Designing a minibinder against an Enterobacter tail fiber assembly protein

The target, a tail fiber assembly protein from Enterobacter or possibly one domain of it: MDNTYFYSAETNAFYVSSLMSDYEQAGTLPDDISEISNEWYEYLISGQATGKVITPDENGKPVLSEPEPPTPQELRDVAEGKKAQLMREAGEEIAILQDAADLGISTEEEDTTLLALRSYRVLLSRVDVDAPVWPEKP

The starting binder, 88 residues long: MSEKKEEKYKEALEQVEKAYEKYGKYFPDGPEEIKEIYEFFRKKMKNHKDFLRKLQEKIYELSKKVNNRFAKRFLQLVLNLFIPFLLQ

Computed backbone of the complex, before any changes:
Amino acid sequence: MDNTYFYSAETNAFYVSSLMSDYEQAGTLPDDISEISNEWYEYLISGQATGKVITPDENGKPVLSEPEPPTPQELRDVAEGKKAQLMREAGEEIAILQDAADLGISTEEEDTTLLALRSYRVLLSRVDVDAPVWPEKP
Amino acid sequence: MSEKKEEKYKEALEQVEKAYEKYGKYFPDGPEEIKEIYEFFRKKMKNHKDFLRKLQEKIYELSKKVNNRFAKRFLQLVLNLFIPFLLQ
């Protein structure tokens, strides 16, 4: 099937000729679409698959560029999220094992795992989110 | 779905999984939304062209809500990988 591709810098998205009535019916067609060649569309999609980003240039034409590295704040946010997640997961496992120990039904293996997880959680609590070094989970 | 389309769909899913692993960690509240969209693709893609059009609309709407450029890049990648399936 023959299709024509369009690009909108406003939405940073592609649109195809065969769906134009559907876009109009849904109210999702931007005012600033411009046609691009199929060869340019394929070039952009291939570059995006290798990790490049598609952004409009100063004239609104879609181009490939290298992604900017994460900012220090973005990296801190990732580390905070990971730390919180690992702390929650360890706490859930610890709570179950602690219950087994408190009830006197824990196995020796469970008691050993409990100690390892508690040590791991202490190390997690000390991770510096500005320079993270992650302890290995037992 | 033909064997050729099935293989291209599988390849697209591999790229979506790669992008999700790459970008999901940059938006702590976003991974569940992205995962729901991804699993929705996995479950629904075999069914209908209209479903893919609705997914395009859903991804576009979600991209307006998201404050995280990495989540927007993931959503854009997902959309761009599945446009060819809408053409067939």
């Amino acid at each position: 099937m023959d299709n024509t591709y369009f690009y909108s810098a406003e939405t940073n998205a592609f649109y195809v000729s065969s769906l134009m009535s559907d876009y109009e019916q849904a109210g999702t067609l931007p005012d600033d679409i411009s046609e691009i060649s199929n060869e340019w569309y394929e070039y952009l999609i291939s570059g995006q698959a290798t990790g490049k980003v598609i952004t409009p240039d100063e004239n609104g034409k879609p181009v490939l560029s290298e992604p900017e590295p994460p900012t220090p704040q973005e990296l801190r946010d990732v580390a905070e999220g990971k730390k919180a997640q690992l702390m929650r997961e360890a706490g859930e496992e610890i709570a179950i094992l602690q219950d087994a120990a408190d009830l006197g039904i824990s196995t020796e293996e469970e008691d050993t795992t409990l100690l390892a997880l508690r040590s791991y959680r202490v190390l997690l609590s000390r991770v510096d989110v500005d320079a993270p070094v992650w302890p290995e989970k037992p | 779905m033909s064997e050729k389309k099935e293989e291209k769909y599988k390849e697209a899913l591999e790229q979506v999984e790669k992008a999700y692993e790459k970008y999901g960690k940059y938006f702590p509240d976003g991974p569940e939304e992205i995962k729901e969209i991804y699993e929705f693709f996995r479950k629904k893609m075999k069914n209908h062209k209209d479903f893919l059009r609705k997914l395009q609309e859903k991804i576009y709407e979600l991209s307006k809500k998201v404050n995280n450029r990495f989540a927007k890049r993931f959503l854009q990648l997902v959309l761009n990988l599945f446009i060819p399936f809408l053409l067939q």

The site runs from the target's strand residues Tyr5, Phe14 and Val16, across a helix bearing Tyr41, Ile45 and Gln48, to Pro70 and the acidic Glu74. The binder's fourth helix supplies most of the starting contacts. All structures and outcomes here come from a prediction model, and real binding may differ.

Each candidate carries substitutions in the binder and is compared with the template, the best design so far.

1. Which way is Phe70Tyr + Leu87Ala predicted to shift affinity? Upward; it likely rises. Binder Phe70 lay against target Pro70 and Glu74, while tyrosine, with its added hydroxyl, hydrogen-bonds to Glu74. In the binder's tail, Ala87 keeps leucine's contacts with target Asn3 and Val16 and adds a backbone hydrogen bond to Asn3. Either bond may help, and both substitutions enter the template.

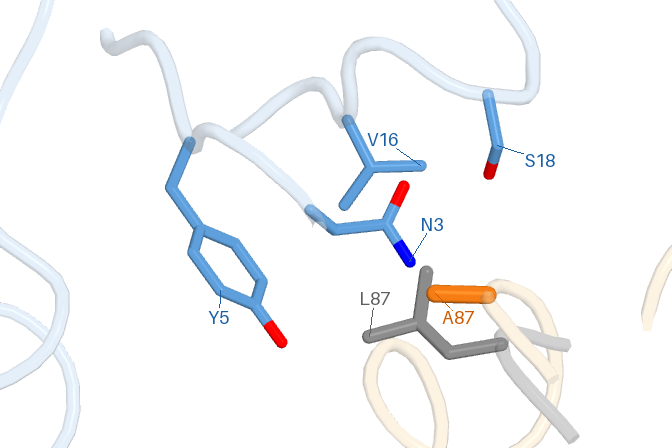
Leu87Ala near target Asn3, Tyr5, Val16 and Ser18, with the old side chain gray, the new one orange and target residues blue. Dashes in these pictures mark polar contacts in a single prediction; the text follows the consensus of the predictions, so the two can differ.

2. Assume Tyr60Phe + Tyr70Leu is introduced. Is binding predicted to drop? Yes, sharply, and the template stays. Binder Tyr60, on the third helix, rested on target Thr28, and Tyr70 bonded to target Glu74. The model can no longer place the binder reliably. Since phenylalanine served at 70 initially, losing the ring may matter more there than losing the hydroxyl.

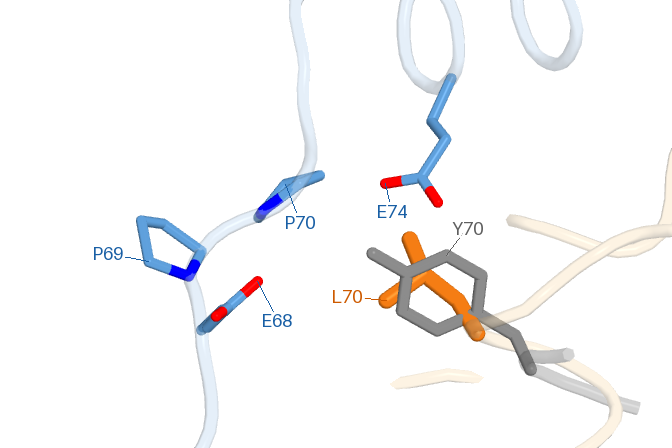
Tyr70Leu near target Glu68, Pro69, Pro70 and Glu74.

3. Is Tyr23Glu + Pro84Val a gain or a loss for binding? Seemingly a loss, by the prediction, so neither is kept. Binder Tyr23, on the first helix, only grazed target Gly51, as Pro84 on the fourth did target Tyr5 and Tyr41. Such light contacts do not explain why the binder's placement becomes uncertain.

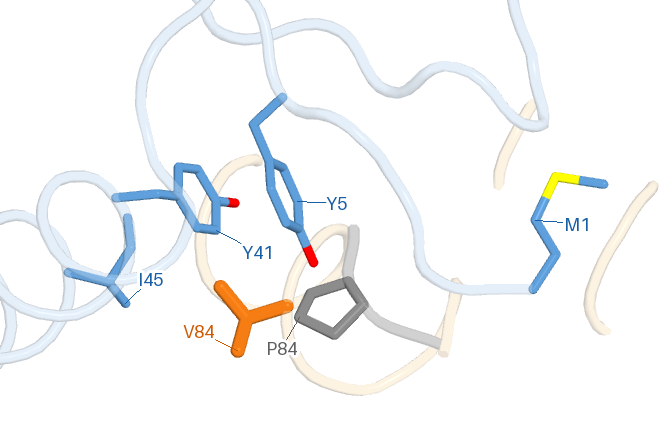
Pro84Val near target Met1, Tyr5, Tyr41 and Ile45.

4. Is Leu77Thr + Ala87Ile expected to increase affinity? No; a decrease is expected, and the template stands. Binder Leu77 lay against target Gln48, and Ala87 against target Asn3 and Val16. No dependable complex emerges. Threonine is shorter, more polar and less suited to a helix than leucine, which may weaken the contact at Gln48, though isoleucine could also contribute.

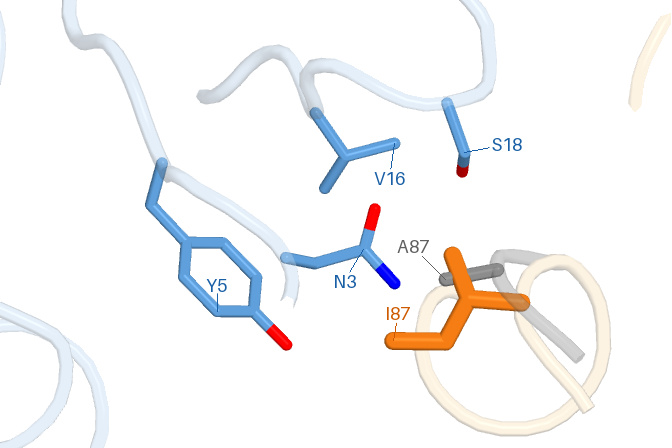
Ala87Ile near target Asn3, Tyr5, Val16 and Ser18.

5. In which direction should Lys25Gly + Leu86Asn move predicted affinity? Downward, so both are dropped. Binder position 25 still only brushes target Val78, now with Asp77, while Asn86 sits more firmly on target Leu19 than leucine did. Binder Tyr26 and Arg69 also gain contacts, so the interface does not explain the decline. Glycine may destabilize the first helix.

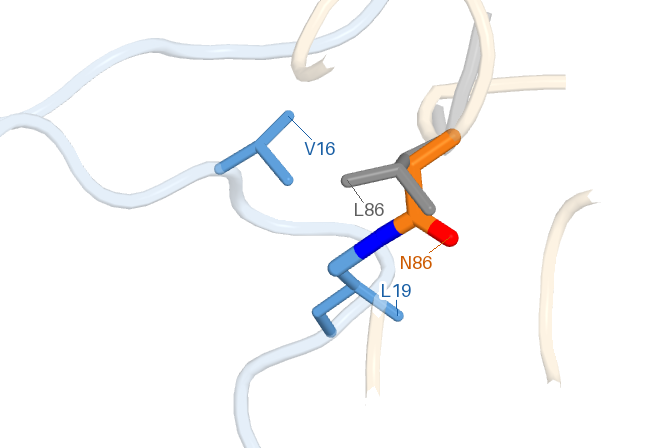
Leu86Asn near target Val16 and Leu19.

6. Suppose Tyr70Phe + Asn80Gln is made. Is binding predicted to fall? Yes, steeply; the template is unchanged. Binder Asn80, in the fourth helix, nestled against target Phe14 and Ile45 and hydrogen-bonded to Gln48 and, through its backbone, Tyr41. The modelled binding mode now becomes unreliable. Phe70 gives up the bond to target Glu74 but merely restores the starting residue, so the longer glutamine is the likelier cause.

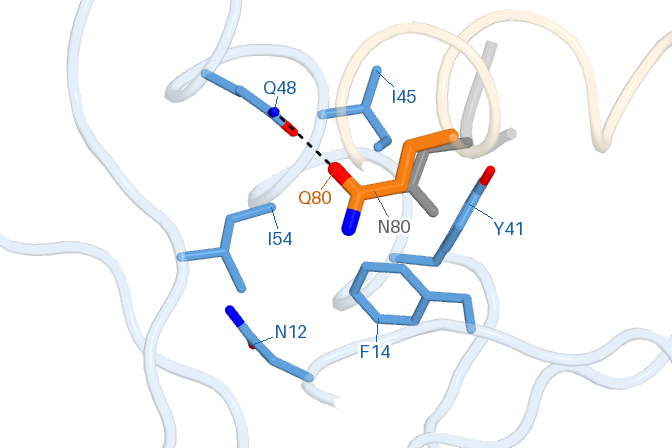
Asn80Gln near target Asn12, Phe14, Tyr41, Ile45, Gln48 and Ile54.

7. Would Tyr60Arg + Asn80Gln count as a gain or a loss? A heavy predicted loss, and it is set aside. Arginine replaces the binder ring that lay on target Thr28, and again no clear arrangement is found. Two large declines sharing Asn80Gln suggest that the space by target Ile45 and Gln48 cannot take an extra methylene, though neither isolates it.

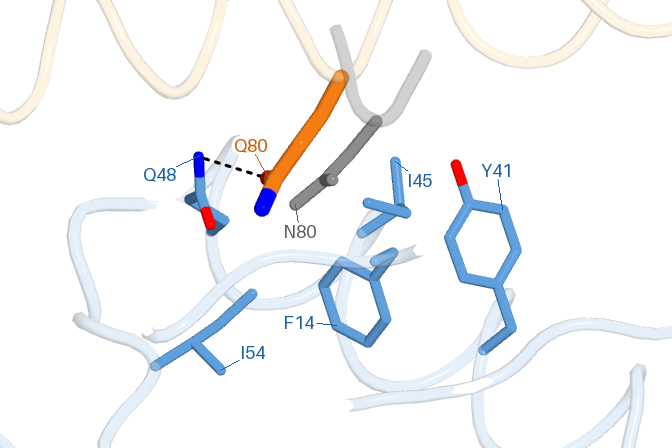
Asn80Gln near target Phe14, Tyr41, Ile45, Gln48 and Ile54.

8. Should Tyr23Phe + Tyr70Ala + Gln88Phe be expected to raise affinity? No; a large decrease is expected, and none is retained. Binder Tyr23 scarcely met target Gly51, and the terminal Gln88 had no stable partner. Ala70 removes both ring and hydroxyl from beside target Glu74, plausibly the main reason the model cannot settle on a complex.

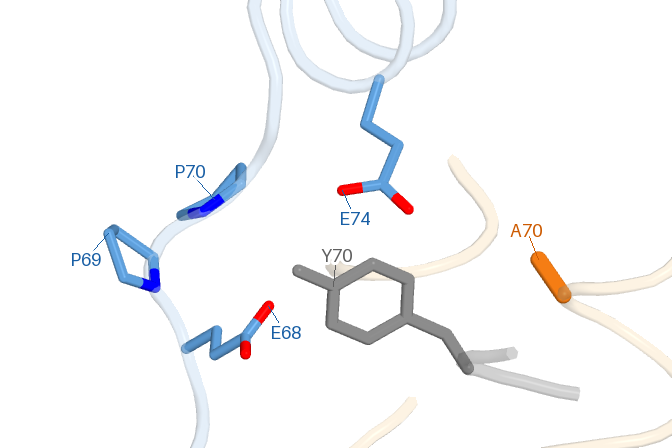
Tyr70Ala, with the variant laid onto the earlier design's pose, near target Glu68, Pro69, Pro70 and Glu74.

9. Which way does the prediction move for Tyr26Met + Arg69Asn + Pro84Phe? Downward; affinity likely drops, and the template holds. Binder Tyr26 covered target Pro70 and Val78, Arg69 formed salt bridges with target Glu68 and Glu74, and Pro84 skimmed target Tyr5 and Tyr41. The new placement is doubtful. Short, neutral asparagine cannot replace those salt bridges, one possible cause among three.

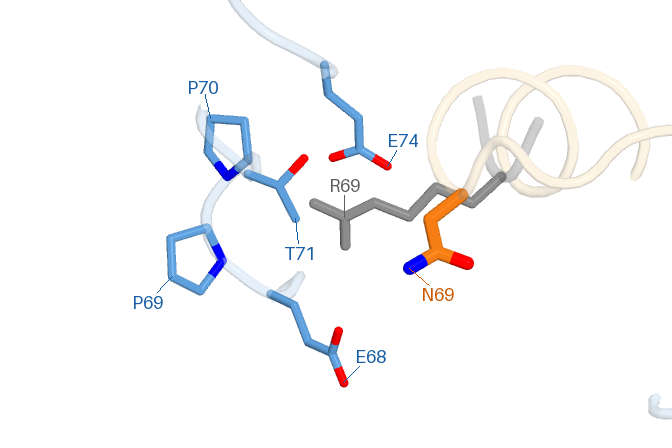
Arg69Asn near target Glu68, Pro69, Pro70, Thr71 and Glu74.

10. Assume Gln56Met + Ile83Ala is introduced. Is binding predicted to weaken? Yes, so neither goes forward. On the binder's third helix, Gln56 hydrogen-bonded to target Tyr23, whereas methionine finds no lasting contact. Binder Ile83 covered target Tyr5, Phe14 and Val16; alanine just reaches Val16 and Tyr41, probably too small for this hydrophobic patch. Binder Gln76 also loses its bonds to target Asn12 and Gln48.

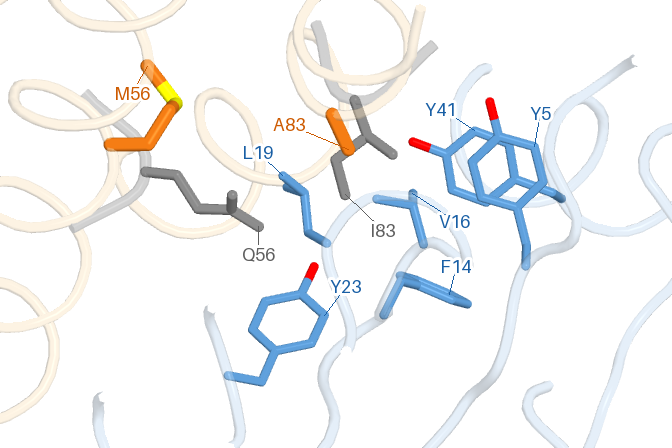
Ile83Ala and Gln56Met near target Tyr5, Phe14, Val16, Leu19, Tyr23 and Tyr41.

11. Does Arg53Lys + Gln76Glu look like a gain or a loss? A predicted gain, and both join the template. On the binder's third helix, Arg53 hardly touched target Asp22, but lysine forms a salt bridge with it. Binder Lys22 gains a bond to the target's Thr50 backbone, and Leu77 reaches target Ala49. These additions apparently outweigh Glu76 losing glutamine's hydrogen bonds to target Asn12 and Gln48, and binder Arg69 releasing target Glu68.

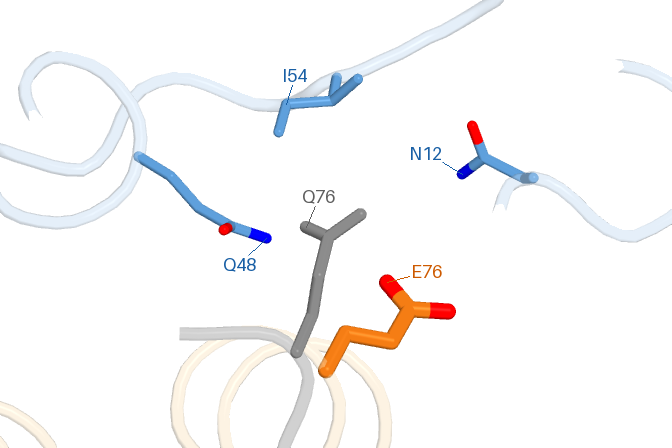
Gln76Glu near target Asn12, Gln48 and Ile54.

12. Is Lys25Glu + Ile83Val + Ala87Asn expected to improve affinity? No; a marked decrease is expected, leaving the template in place. Binder Lys25 rested on target Val78, Ile83 on the target's hydrophobic patch, and Ala87 on target Asn3 and Val16. No trustworthy complex remains. Valine may underfill the patch, while Glu25 may be repelled by target Asp77.

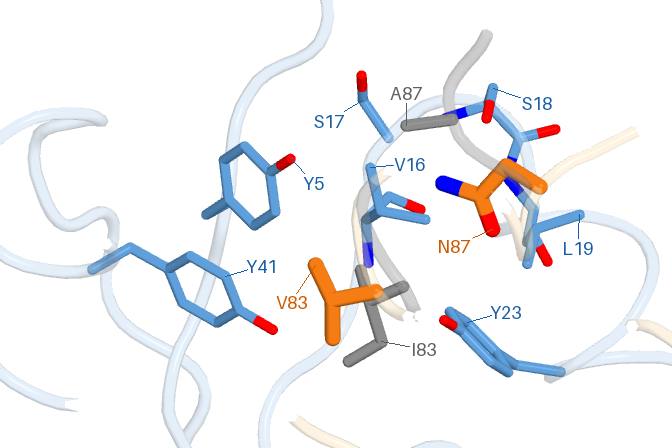
Ile83Val and Ala87Asn, with the variant laid onto the earlier design's pose, near target Tyr5, Val16, Ser17, Ser18, Leu19, Tyr23 and Tyr41.

13. Where is Asn80Asp + Leu86Phe predicted to take affinity? Far downward, and both are discarded. Binder Leu86 lay on target Leu19, and Asn80 bonded to target Gln48; now the binder has no well-defined position. Aspartate matches asparagine's size but puts a charge against target Phe14 and Ile45, which is probably costly. The bulkier Phe86 may share responsibility.

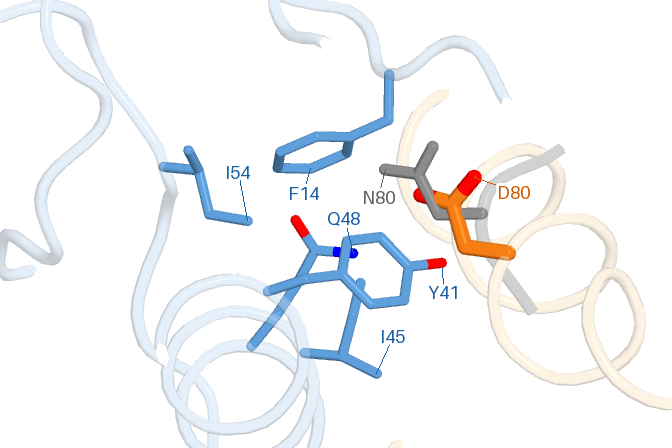
Asn80Asp near target Phe14, Tyr41, Ile45, Gln48 and Ile54.

14. Suppose Lys22Val + Ile83Leu + Pro84Leu is made. Is binding predicted to drop? No, it is predicted to rise, and all three enter the template. Binder Val22 trades a hydrogen bond for packing on target Thr50. Leu83 keeps only Val16 of isoleucine's packing partners but bonds through its backbone to target Tyr5. Leu84 extends proline's contact with target Tyr41 to Glu42 and may steady the helix. Binder Tyr23 now bonds to the target's Gln48 backbone and Lys49 meets target Leu19, while Lys25 and Tyr26 leave target Val78. No single substitution can be credited.

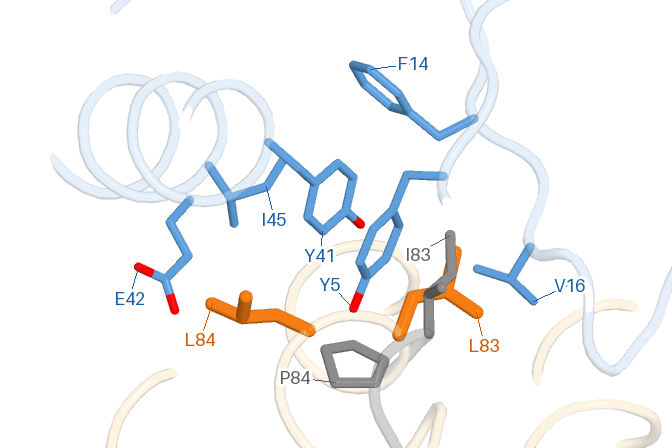
Ile83Leu and Pro84Leu near target Tyr5, Phe14, Val16, Tyr41, Glu42 and Ile45.

15. Is Pro28Ile + Met45Ile + Leu81Tyr a gain or a loss? The prediction points to a loss, so the template stays. In the binder's loops, position 28 still only skims the target helix around Val78 and Gly81, and 45 has no steady partner. Tyr81 keeps leucine's contact with target Ile45 and adds Ala49. These contacts leave the decline unexplained.

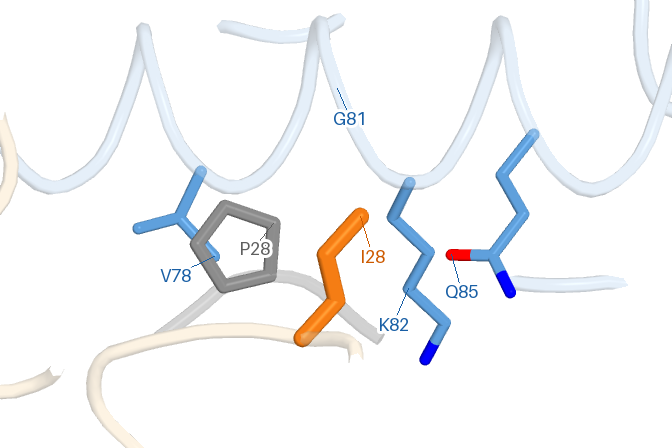
Pro28Ile, with the old binder laid onto the new pose, near target Val78, Gly81, Lys82 and Gln85.

16. Is Ala19Gly + Leu77Val expected to strengthen binding? No; weaker binding is expected, and neither is adopted. Binder position 19 still grazes target Ala49, and Val77 keeps leucine's partners, target Gln48 and Ala49. Binder Tyr26 regains target Val78 as Ala87 loses target Val16. With contacts so similar, the cost may be that glycine and valine favor helices less than the residues they replace.

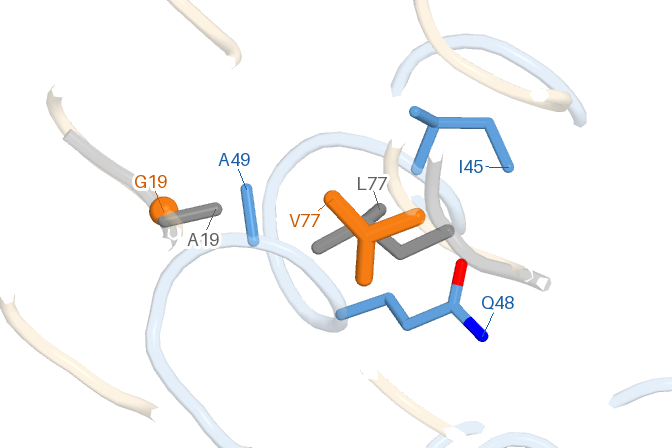
Leu77Val and Ala19Gly near target Ile45, Gln48 and Ala49.

17. Which way is Tyr23Phe + Lys49Phe + Leu83Pro predicted to shift affinity? Strongly downward, and none is kept. Binder Phe23 lacks the hydroxyl to bond to the target's Gln48 backbone, and Phe49 cannot keep lysine's salt bridge with target Asp22. Pro83 may distort the helix where leucine met target Tyr5 and Val16. Any of these could explain why no convincing complex forms.

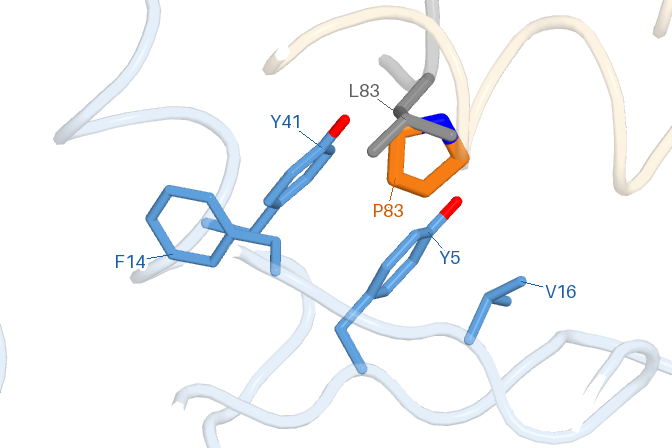
Leu83Pro near target Tyr5, Phe14, Val16 and Tyr41.

The best design is candidate 14, which also inherits the substitutions of candidates 1 and 11. It is predicted to bind far better than the starting binder, with a confidently modelled interface: MSEKKEEKYKEALEQVEKAYEVYGKYFPDGPEEIKEIYEFFRKKMKNHKDFLKKLQEKIYELSKKVNNRYAKRFLELVLNLFLLFLAQ

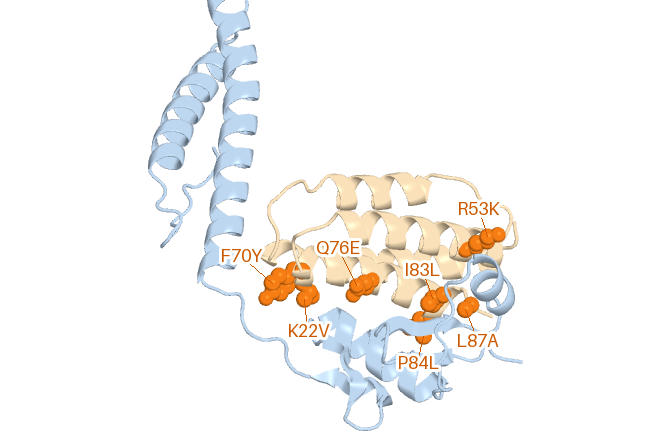
The whole final complex, with the target pale blue, the binder pale orange and side chains that differ from the start as orange spheres.

What does this target want from a binder? The predictions favor an interface carried by the fourth helix, with small, neutral Asn80 bonding to target Gln48 and Tyr41. Around it, leucines at binder positions 77, 81, 83 and 84 cover target Ala49, Ile45, Val16 and Tyr41 respectively, and compact Ala87 sits on target Val16.

Toward the edges, they favor positive charges facing the target's acids: binder Lys49 and Lys53 at Asp22, and Arg69 at Glu74. Binder Tyr26 and Tyr70 supply rings for target Pro70, while Val22 rests on target Thr50 and Tyr23 bonds to the target's Gln48 backbone.

The predictions disfavor a longer or charged residue at binder position 80, a nonaromatic one at 70, shorter side chains at 77 or 83, proline at 83, and glycine in the first helix. Because every candidate combines substitutions, these preferences remain inferences.